# Designing a nanobody against a STAS/SEC14 domain-containing protein

The target is a STAS/SEC14 domain-containing protein from an Anaerolineales bacterium, possibly a single domain of it. Its site combines a loop with exposed backbone and a neighboring helical surface of nonpolar and polar side chains.

Target sequence: MKWELIHNTIDKILVVKTEGVLDLPSADRMRAEGWKVLKEHKYLRCLLDHSKADGISLSTLEIYDLPKRYKELNIPYNFRMAVVVPNTMQEDMAFFETVCRNNGYSVSVFFDHESALSWLKS

Starting nanobody: QVQLQESGGGLVQPGGSLRLSCAASGTISSFFSKGWYRQAPGKERELVASIPFTGRANYAESVEGRFTISRDNVKNTLYLQMNSLKPEDTAMYYCRDFGTTSWGQGTQVTVSS

Numbering runs sequentially along each chain and follows no antibody scheme. In the binder's CDR1 loop, Phe31 and Phe32 lie against the helical surface, joined by Phe53 from CDR2, while CDR3 pairs with the backbone of target Asp54 and Ile56.

All structures and outcomes here come from computation, not from laboratory measurement. Each mutant is made from, and compared with, the best design so far, called the working design.

## 1. S29N and S33L

Problem: Binder Ser29 rests on target Ser57 and hydrogen-bonds to the Leu58 backbone, while binder Ser33 hydrogen-bonds to target Asp92. What do S29N and S33L do together?

Solution: The mutant is expected to be a weaker binder, and it has no reliable modelled position. Leucine lacks a hydroxyl to offer Asp92, a plausible cost, but either edit could be responsible.

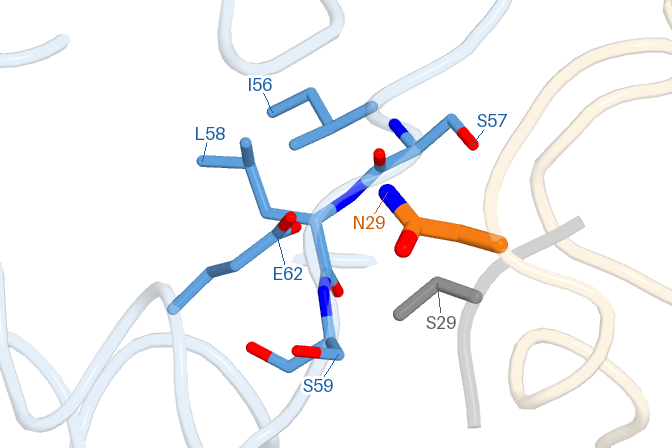
S29N is overlaid on the earlier pose, with the old side chain gray, the new one orange, and target residues including Ser57 and Leu58 blue. Throughout, dashed lines are the polar contacts of just the one model drawn; the text goes by what most predictions agree on, which may be fewer bonds.

## 2. F32T

Problem: Binder Phe32 nestles among target Ile56, Met89, Asp92 and Met93. How does F32T fare?

Solution: The edit is computed to be unfavorable. Its new contacts are uncertain, but threonine is probably too small and polar to fill this largely hydrophobic patch.

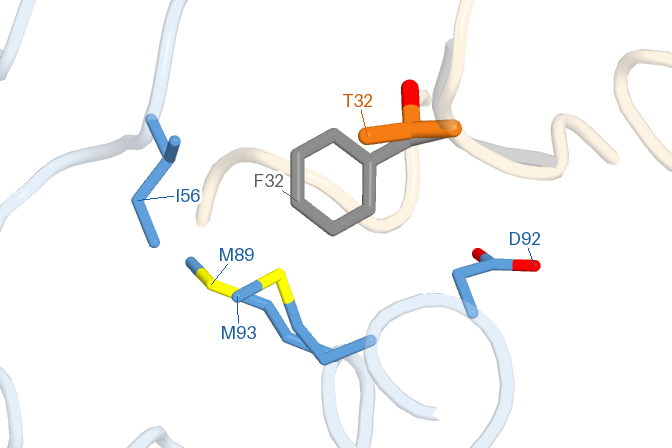
F32T is overlaid on the earlier pose beside target Ile56, Met89, Asp92 and Met93.

## 3. S29T and T100S

Problem: Binder Ser29 meets target Ser57 and Leu58, while Thr100 in CDR3 only grazes target Asp54, Gly55 and Met89. What follows from S29T with T100S?

Solution: Weaker binding is predicted, with no dependable structure. Both edits keep a hydroxyl, so the methyl group added at 29 or removed at 100 may matter.

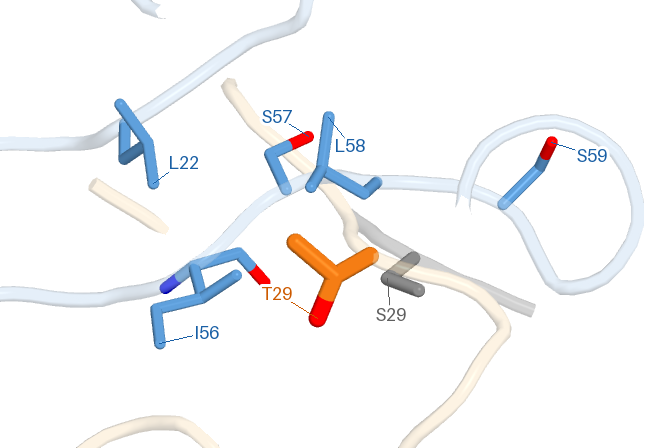
S29T is superimposed on the earlier pose near target Ser57, Leu58 and Ser59.

## 4. F31Q

Problem: Binder Phe31 lies against target Ser59, Thr60, Ile63, Asp92 and Phe95. What is the effect of F31Q?

Solution: This mutant is expected to bind more weakly. Its placement is unclear, though a flexible, polar amide seems a poor substitute for a ring beside Ile63 and Phe95.

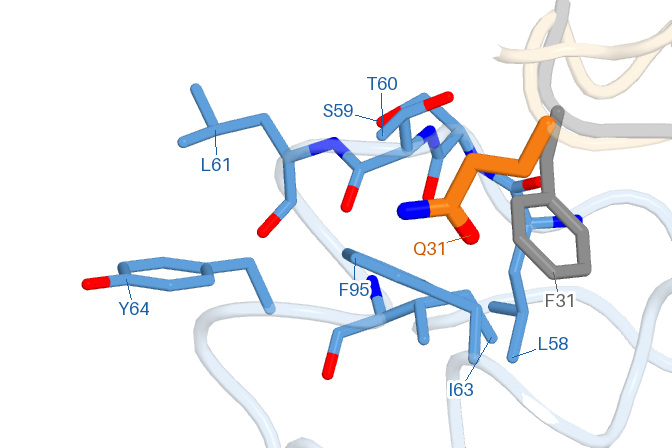
F31Q is set on the earlier pose among target Thr60, Ile63 and Phe95.

## 5. S30A

Problem: Ser30 in CDR1 makes only light contact with target Thr60. What happens when S30A removes its hydroxyl?

Solution: The change is computed to be unfavorable, and the contacts cannot be assigned with confidence. A polar group may be useful beside Thr60.

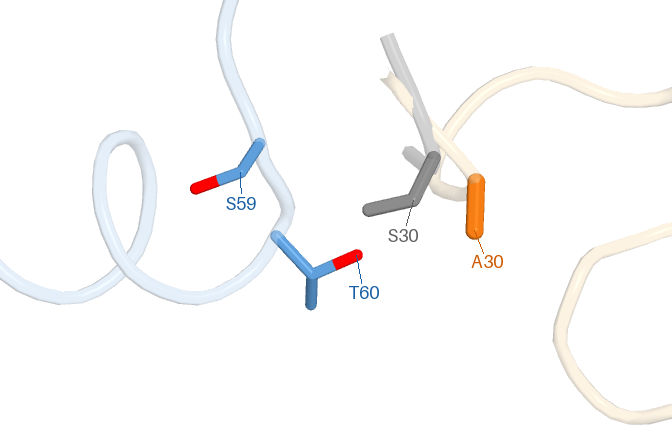
S30A is shown beside target Ser59 and Thr60.

## 6. G99R

Problem: Gly99 in CDR3 hydrogen-bonds to target Ile56, backbone to backbone. How does G99R affect the design?

Solution: A weaker binder is expected. No trustworthy pose emerges, but a long side chain could crowd a spot where glycine lets the chains approach closely.

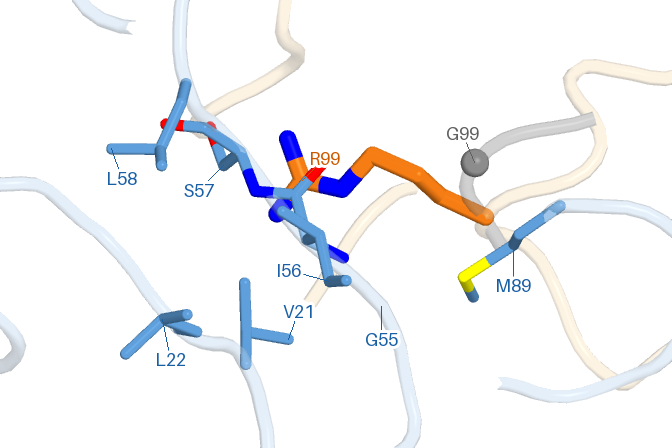
G99R is overlaid on the earlier pose near target Gly55, Ile56 and Ser57.

## 7. S30D and T101K

Problem: Binder Ser30 brushes target Thr60, and Thr101 in CDR3 pairs with the backbone of target Asp54. What comes of combining S30D and T101K?

Solution: The mutant is expected to be a stronger binder and becomes the working design. Asp30 hydrogen-bonds to the backbone and side chain of Thr60, while Lys101 keeps the Asp54 pairing and adds a hydrogen bond to the target's Ala53 backbone. Thr60 lies at the start of a helix, where free backbone NH groups often welcome a carboxylate. That may explain the gain, although this mutant cannot separate the edits.

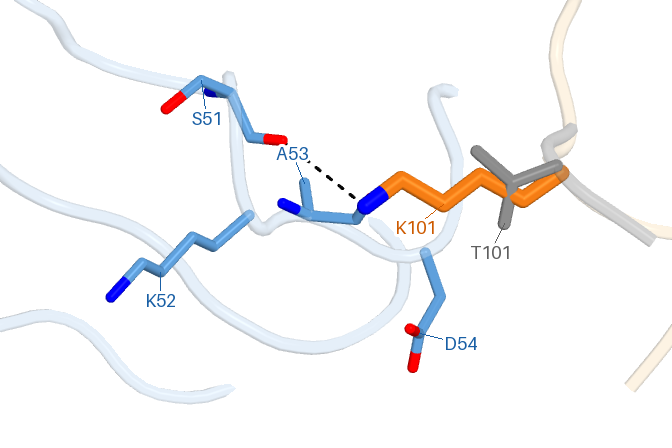
T101K is shown with target Ser51, Lys52, Ala53 and Asp54.

## 8. F53S

Problem: Phe53 in CDR2 leans on target Thr60 and Phe95. What does F53S do?

Solution: It is computed to be strongly unfavorable. The resulting pose is uncertain, but serine presumably leaves bare the surface that the ring covers.

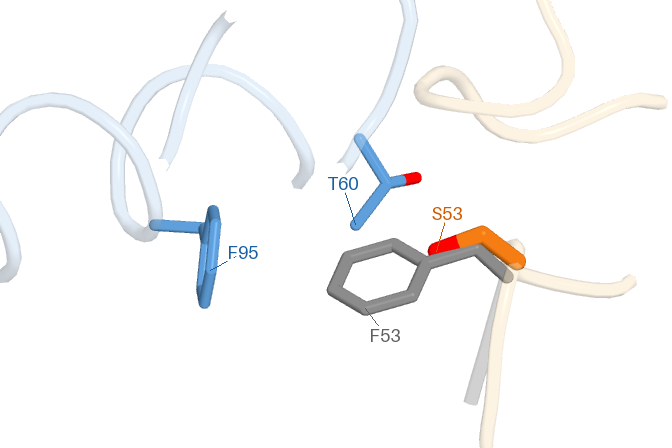
F53S is placed on the earlier pose next to target Thr60 and Phe95.

## 9. D30E

Problem: Binder Asp30 hydrogen-bonds to target Thr60. How does D30E, with the same charge on a longer side chain, compare?

Solution: Much weaker binding is predicted, without a reliable structure. The extra methylene may carry the carboxylate past its partners, suggesting that charge alone is insufficient.

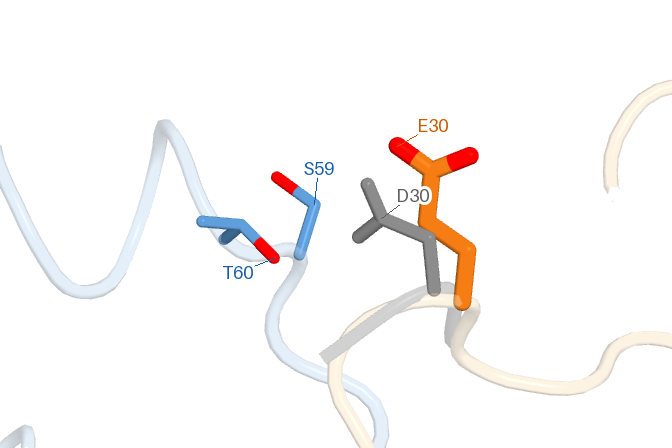
D30E is overlaid on the earlier pose by target Ser59 and Thr60.

## 10. F31W

Problem: Binder Phe31 sits among target Thr60, Ile63, Phe95 and their neighbors. What results from the larger ring of F31W?

Solution: The mutant is expected to be a far weaker binder. It cannot be placed confidently, and the indole may be too bulky for the space.

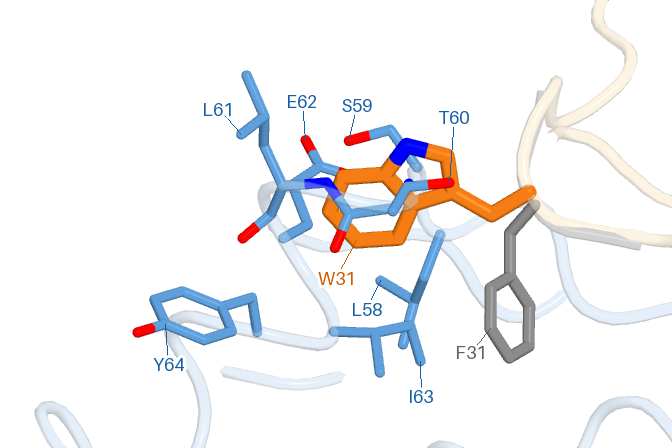
F31W is superimposed on the earlier pose near target Thr60, Ile63 and Tyr64.

## 11. P52R

Problem: Pro52 in CDR2 just reaches target Asp92. What is the effect of P52R?

Solution: The edit is computed to be highly unfavorable, leaving the contacts unresolved. Arginine might in principle pair with the nearby acid, but its bulk may outweigh any attraction.

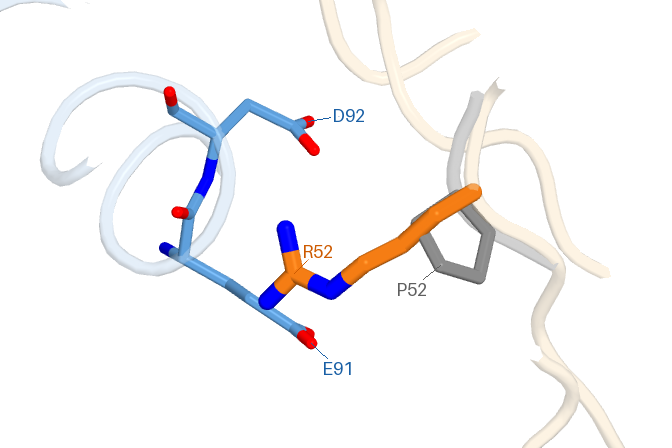
P52R is set on the earlier pose beside target Glu91 and Asp92.

## 12. G99K and K101Y

Problem: Binder Gly99 bonds to the backbone of target Ile56, and binder Lys101 to that of target Ala53 and Asp54. How do G99K and K101Y fare together?

Solution: A much weaker binder is expected, with no settled pose. Crowding at position 99 would agree with G99R, though the tyrosine may also contribute.

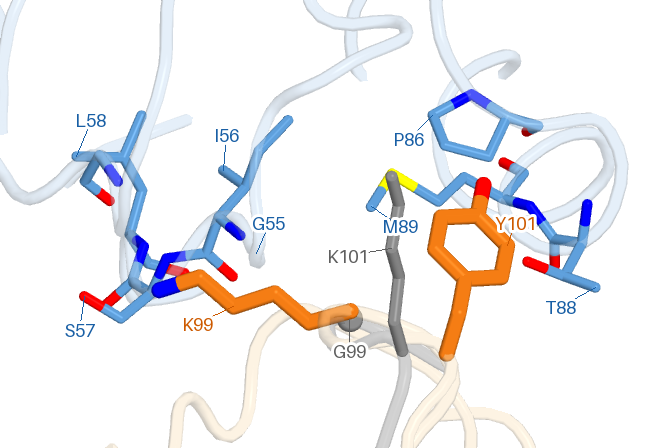
K101Y and G99K are overlaid on the earlier pose with target Gly55, Ile56, Thr88 and Met89.

## 13. F31V and F53E

Problem: Binder Phe31 and Phe53 both touch target Thr60 and Phe95. What happens with F31V plus F53E?

Solution: The pair is computed to be strongly unfavorable, and its placement is doubtful. Losing both rings probably strips away nonpolar packing, but the cost cannot be divided between the edits.

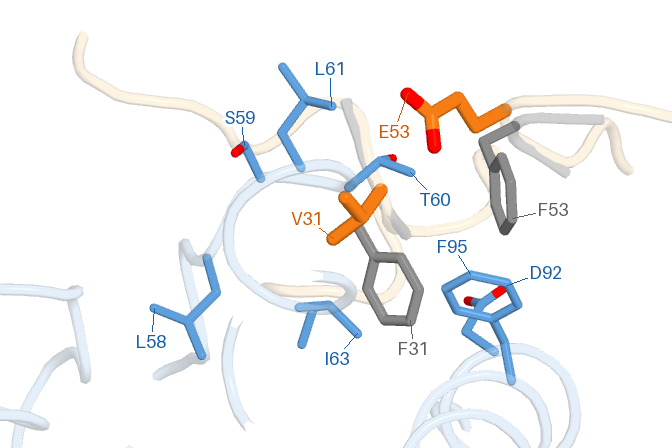
F31V and F53E appear on the earlier pose near target Thr60, Ile63, Asp92 and Phe95.

## 14. P52N

Problem: Binder Pro52 has only marginal contact with target Asp92. What does P52N change?

Solution: The edit is computed to be favorable and joins the working design. Asn52 hydrogen-bonds to target Glu91. A compact amide may suit this acidic edge where the much longer arginine does not.

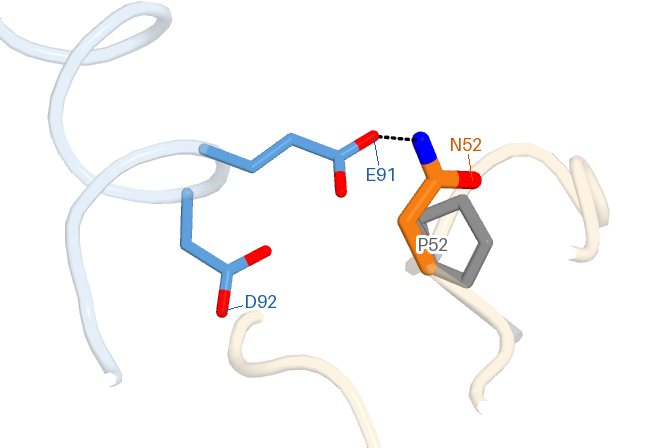
P52N is shown with target Glu91 and Asp92.

## 15. F31Y

Problem: The ring of binder Phe31 contacts target residues including Ile63 and Phe95. What follows when F31Y adds a hydroxyl?

Solution: The mutant is expected to bind far more weakly. Without a dependable pose the cause is uncertain, but the hydroxyl may clash or become buried without a partner.

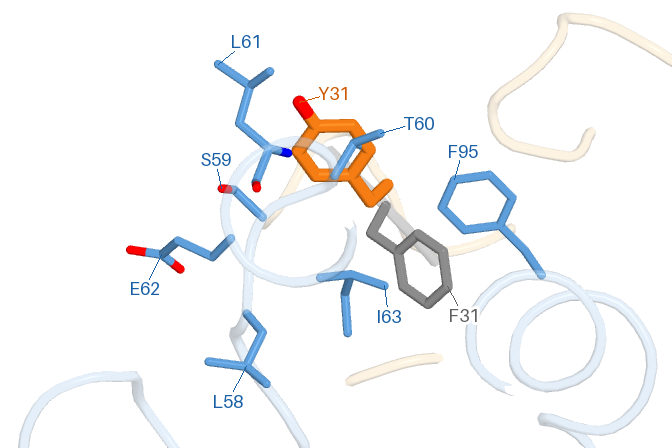
F31Y is overlaid on the earlier pose among target Thr60, Ile63 and Phe95.

## 16. F53Y

Problem: Binder Phe53 covers target Thr60 and Phe95. How does F53Y compare?

Solution: It is computed to be unfavorable. Tyr53 only skims those residues, so the hydroxyl seems to prevent the ring from seating as closely.

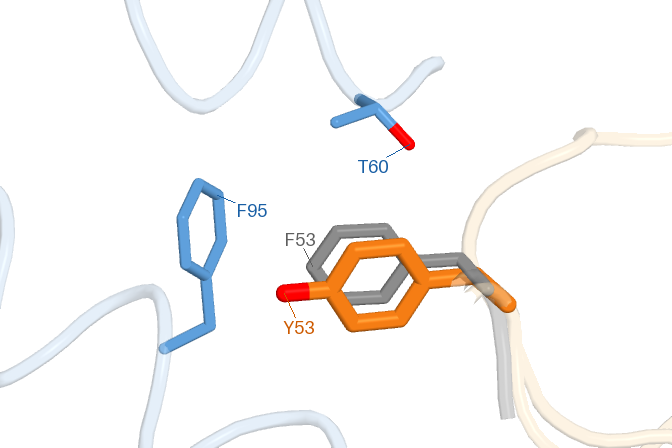
F53Y is shown next to target Thr60 and Phe95.

## 17. K101T

Problem: Binder Lys101 now hydrogen-bonds to the backbones of target Ser51, Ala53 and Asp54, and rests against Asp54. What happens when K101T restores the original residue?

Solution: The edit is computed to be about neutral, and the working design keeps lysine. Thr101 still lies against Asp54 and bonds to its backbone, while binder Asp30 gains contact with target Ser59. Lysine's longer reach thus appears dispensable, which points to S30D as the likelier source of the gain in mutant 7.

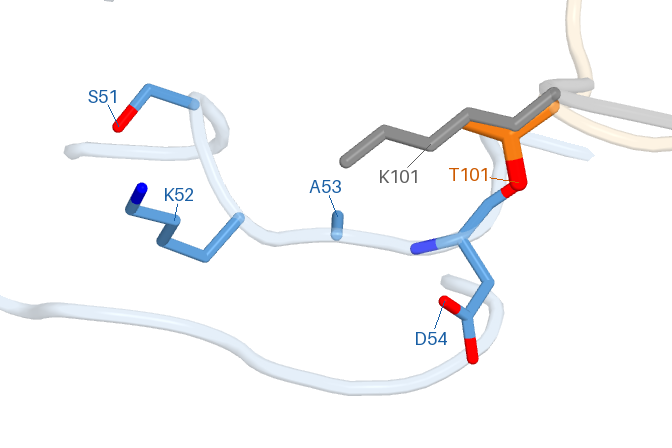
K101T is shown alongside target Ser51, Lys52, Ala53 and Asp54.

## 18. T100H

Problem: Binder Thr100 scarcely meets target Asp54 and Gly55. What does T100H do?

Solution: A stronger binder is expected, and the edit is carried forward. His100 settles against target Gly55 and Ser57. Its flat ring probably covers this open stretch of loop better than a small side chain can.

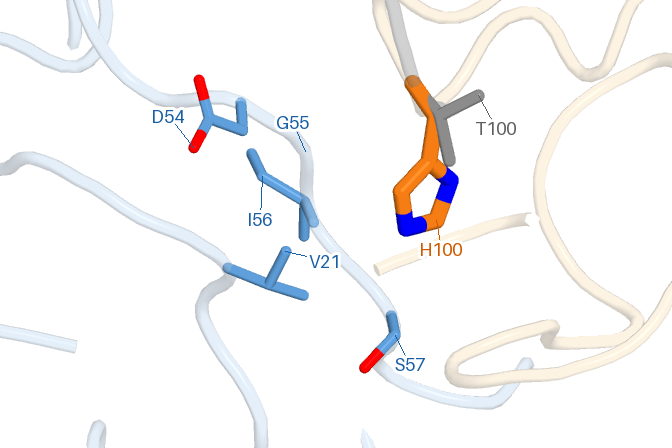
T100H is shown near target Asp54, Gly55, Ile56 and Ser57.

## 19. F31P

Problem: Binder Phe31 still contacts target Ser59, Thr60, Ile63, Asp92 and Phe95. What is the result of F31P?

Solution: The edit is computed to be strongly unfavorable, with no reliable placement. Proline removes the aromatic surface and may also distort CDR1.

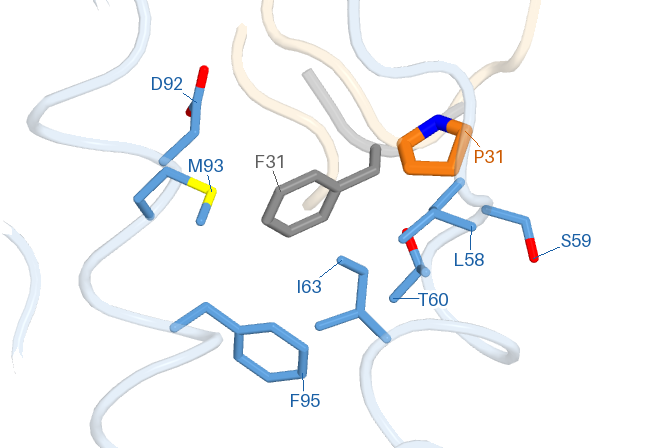
F31P is overlaid on the earlier pose amid target Thr60, Ile63, Asp92 and Phe95.

## The final design and what the target wants

The best design is mutant 18, which carries S30D, P52N, T100H and T101K.

Final sequence: QVQLQESGGGLVQPGGSLRLSCAASGTISDFFSKGWYRQAPGKERELVASINFTGRANYAESVEGRFTISRDNVKNTLYLQMNSLKPEDTAMYYCRDFGHKSWGQGTQVTVSS

It is expected to be a much stronger binder than the start, although its modelled interface is only moderately certain. In that model, binder Thr27 rests on target Val21 instead of Ser57, and the bond from binder Asn52 to target Glu91 is no longer evident, so that explanation for P52N remains tentative.

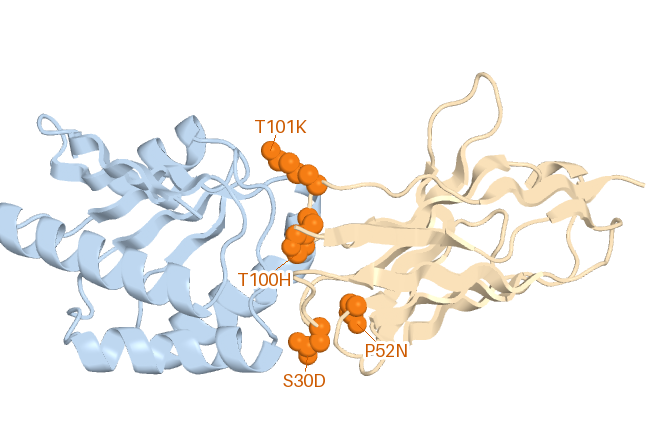
The final complex has the target in pale blue and the binder in pale orange, with side chains that differ from the start as orange spheres.

The predictions favor a core of phenylalanines at binder positions 31, 32 and 53, covering target Ile56, Ile63, Met89, Met93 and Phe95. Every replacement tried for these rings fares worse, even tyrosine at 31 or 53. Around the core, they favor short polar side chains: aspartate at 30 for target Thr60, asparagine at 52, and probably the serines at 29 and 33, which are tested only in paired edits.

Along the target loop, the predictions favor backbone pairing, with glycine at binder position 99 and histidine at 100, while lysine and threonine serve about equally at 101. They argue against shrinking or enlarging the core rings, lengthening the acid at 30, and placing long, positively charged side chains at 52 or 99.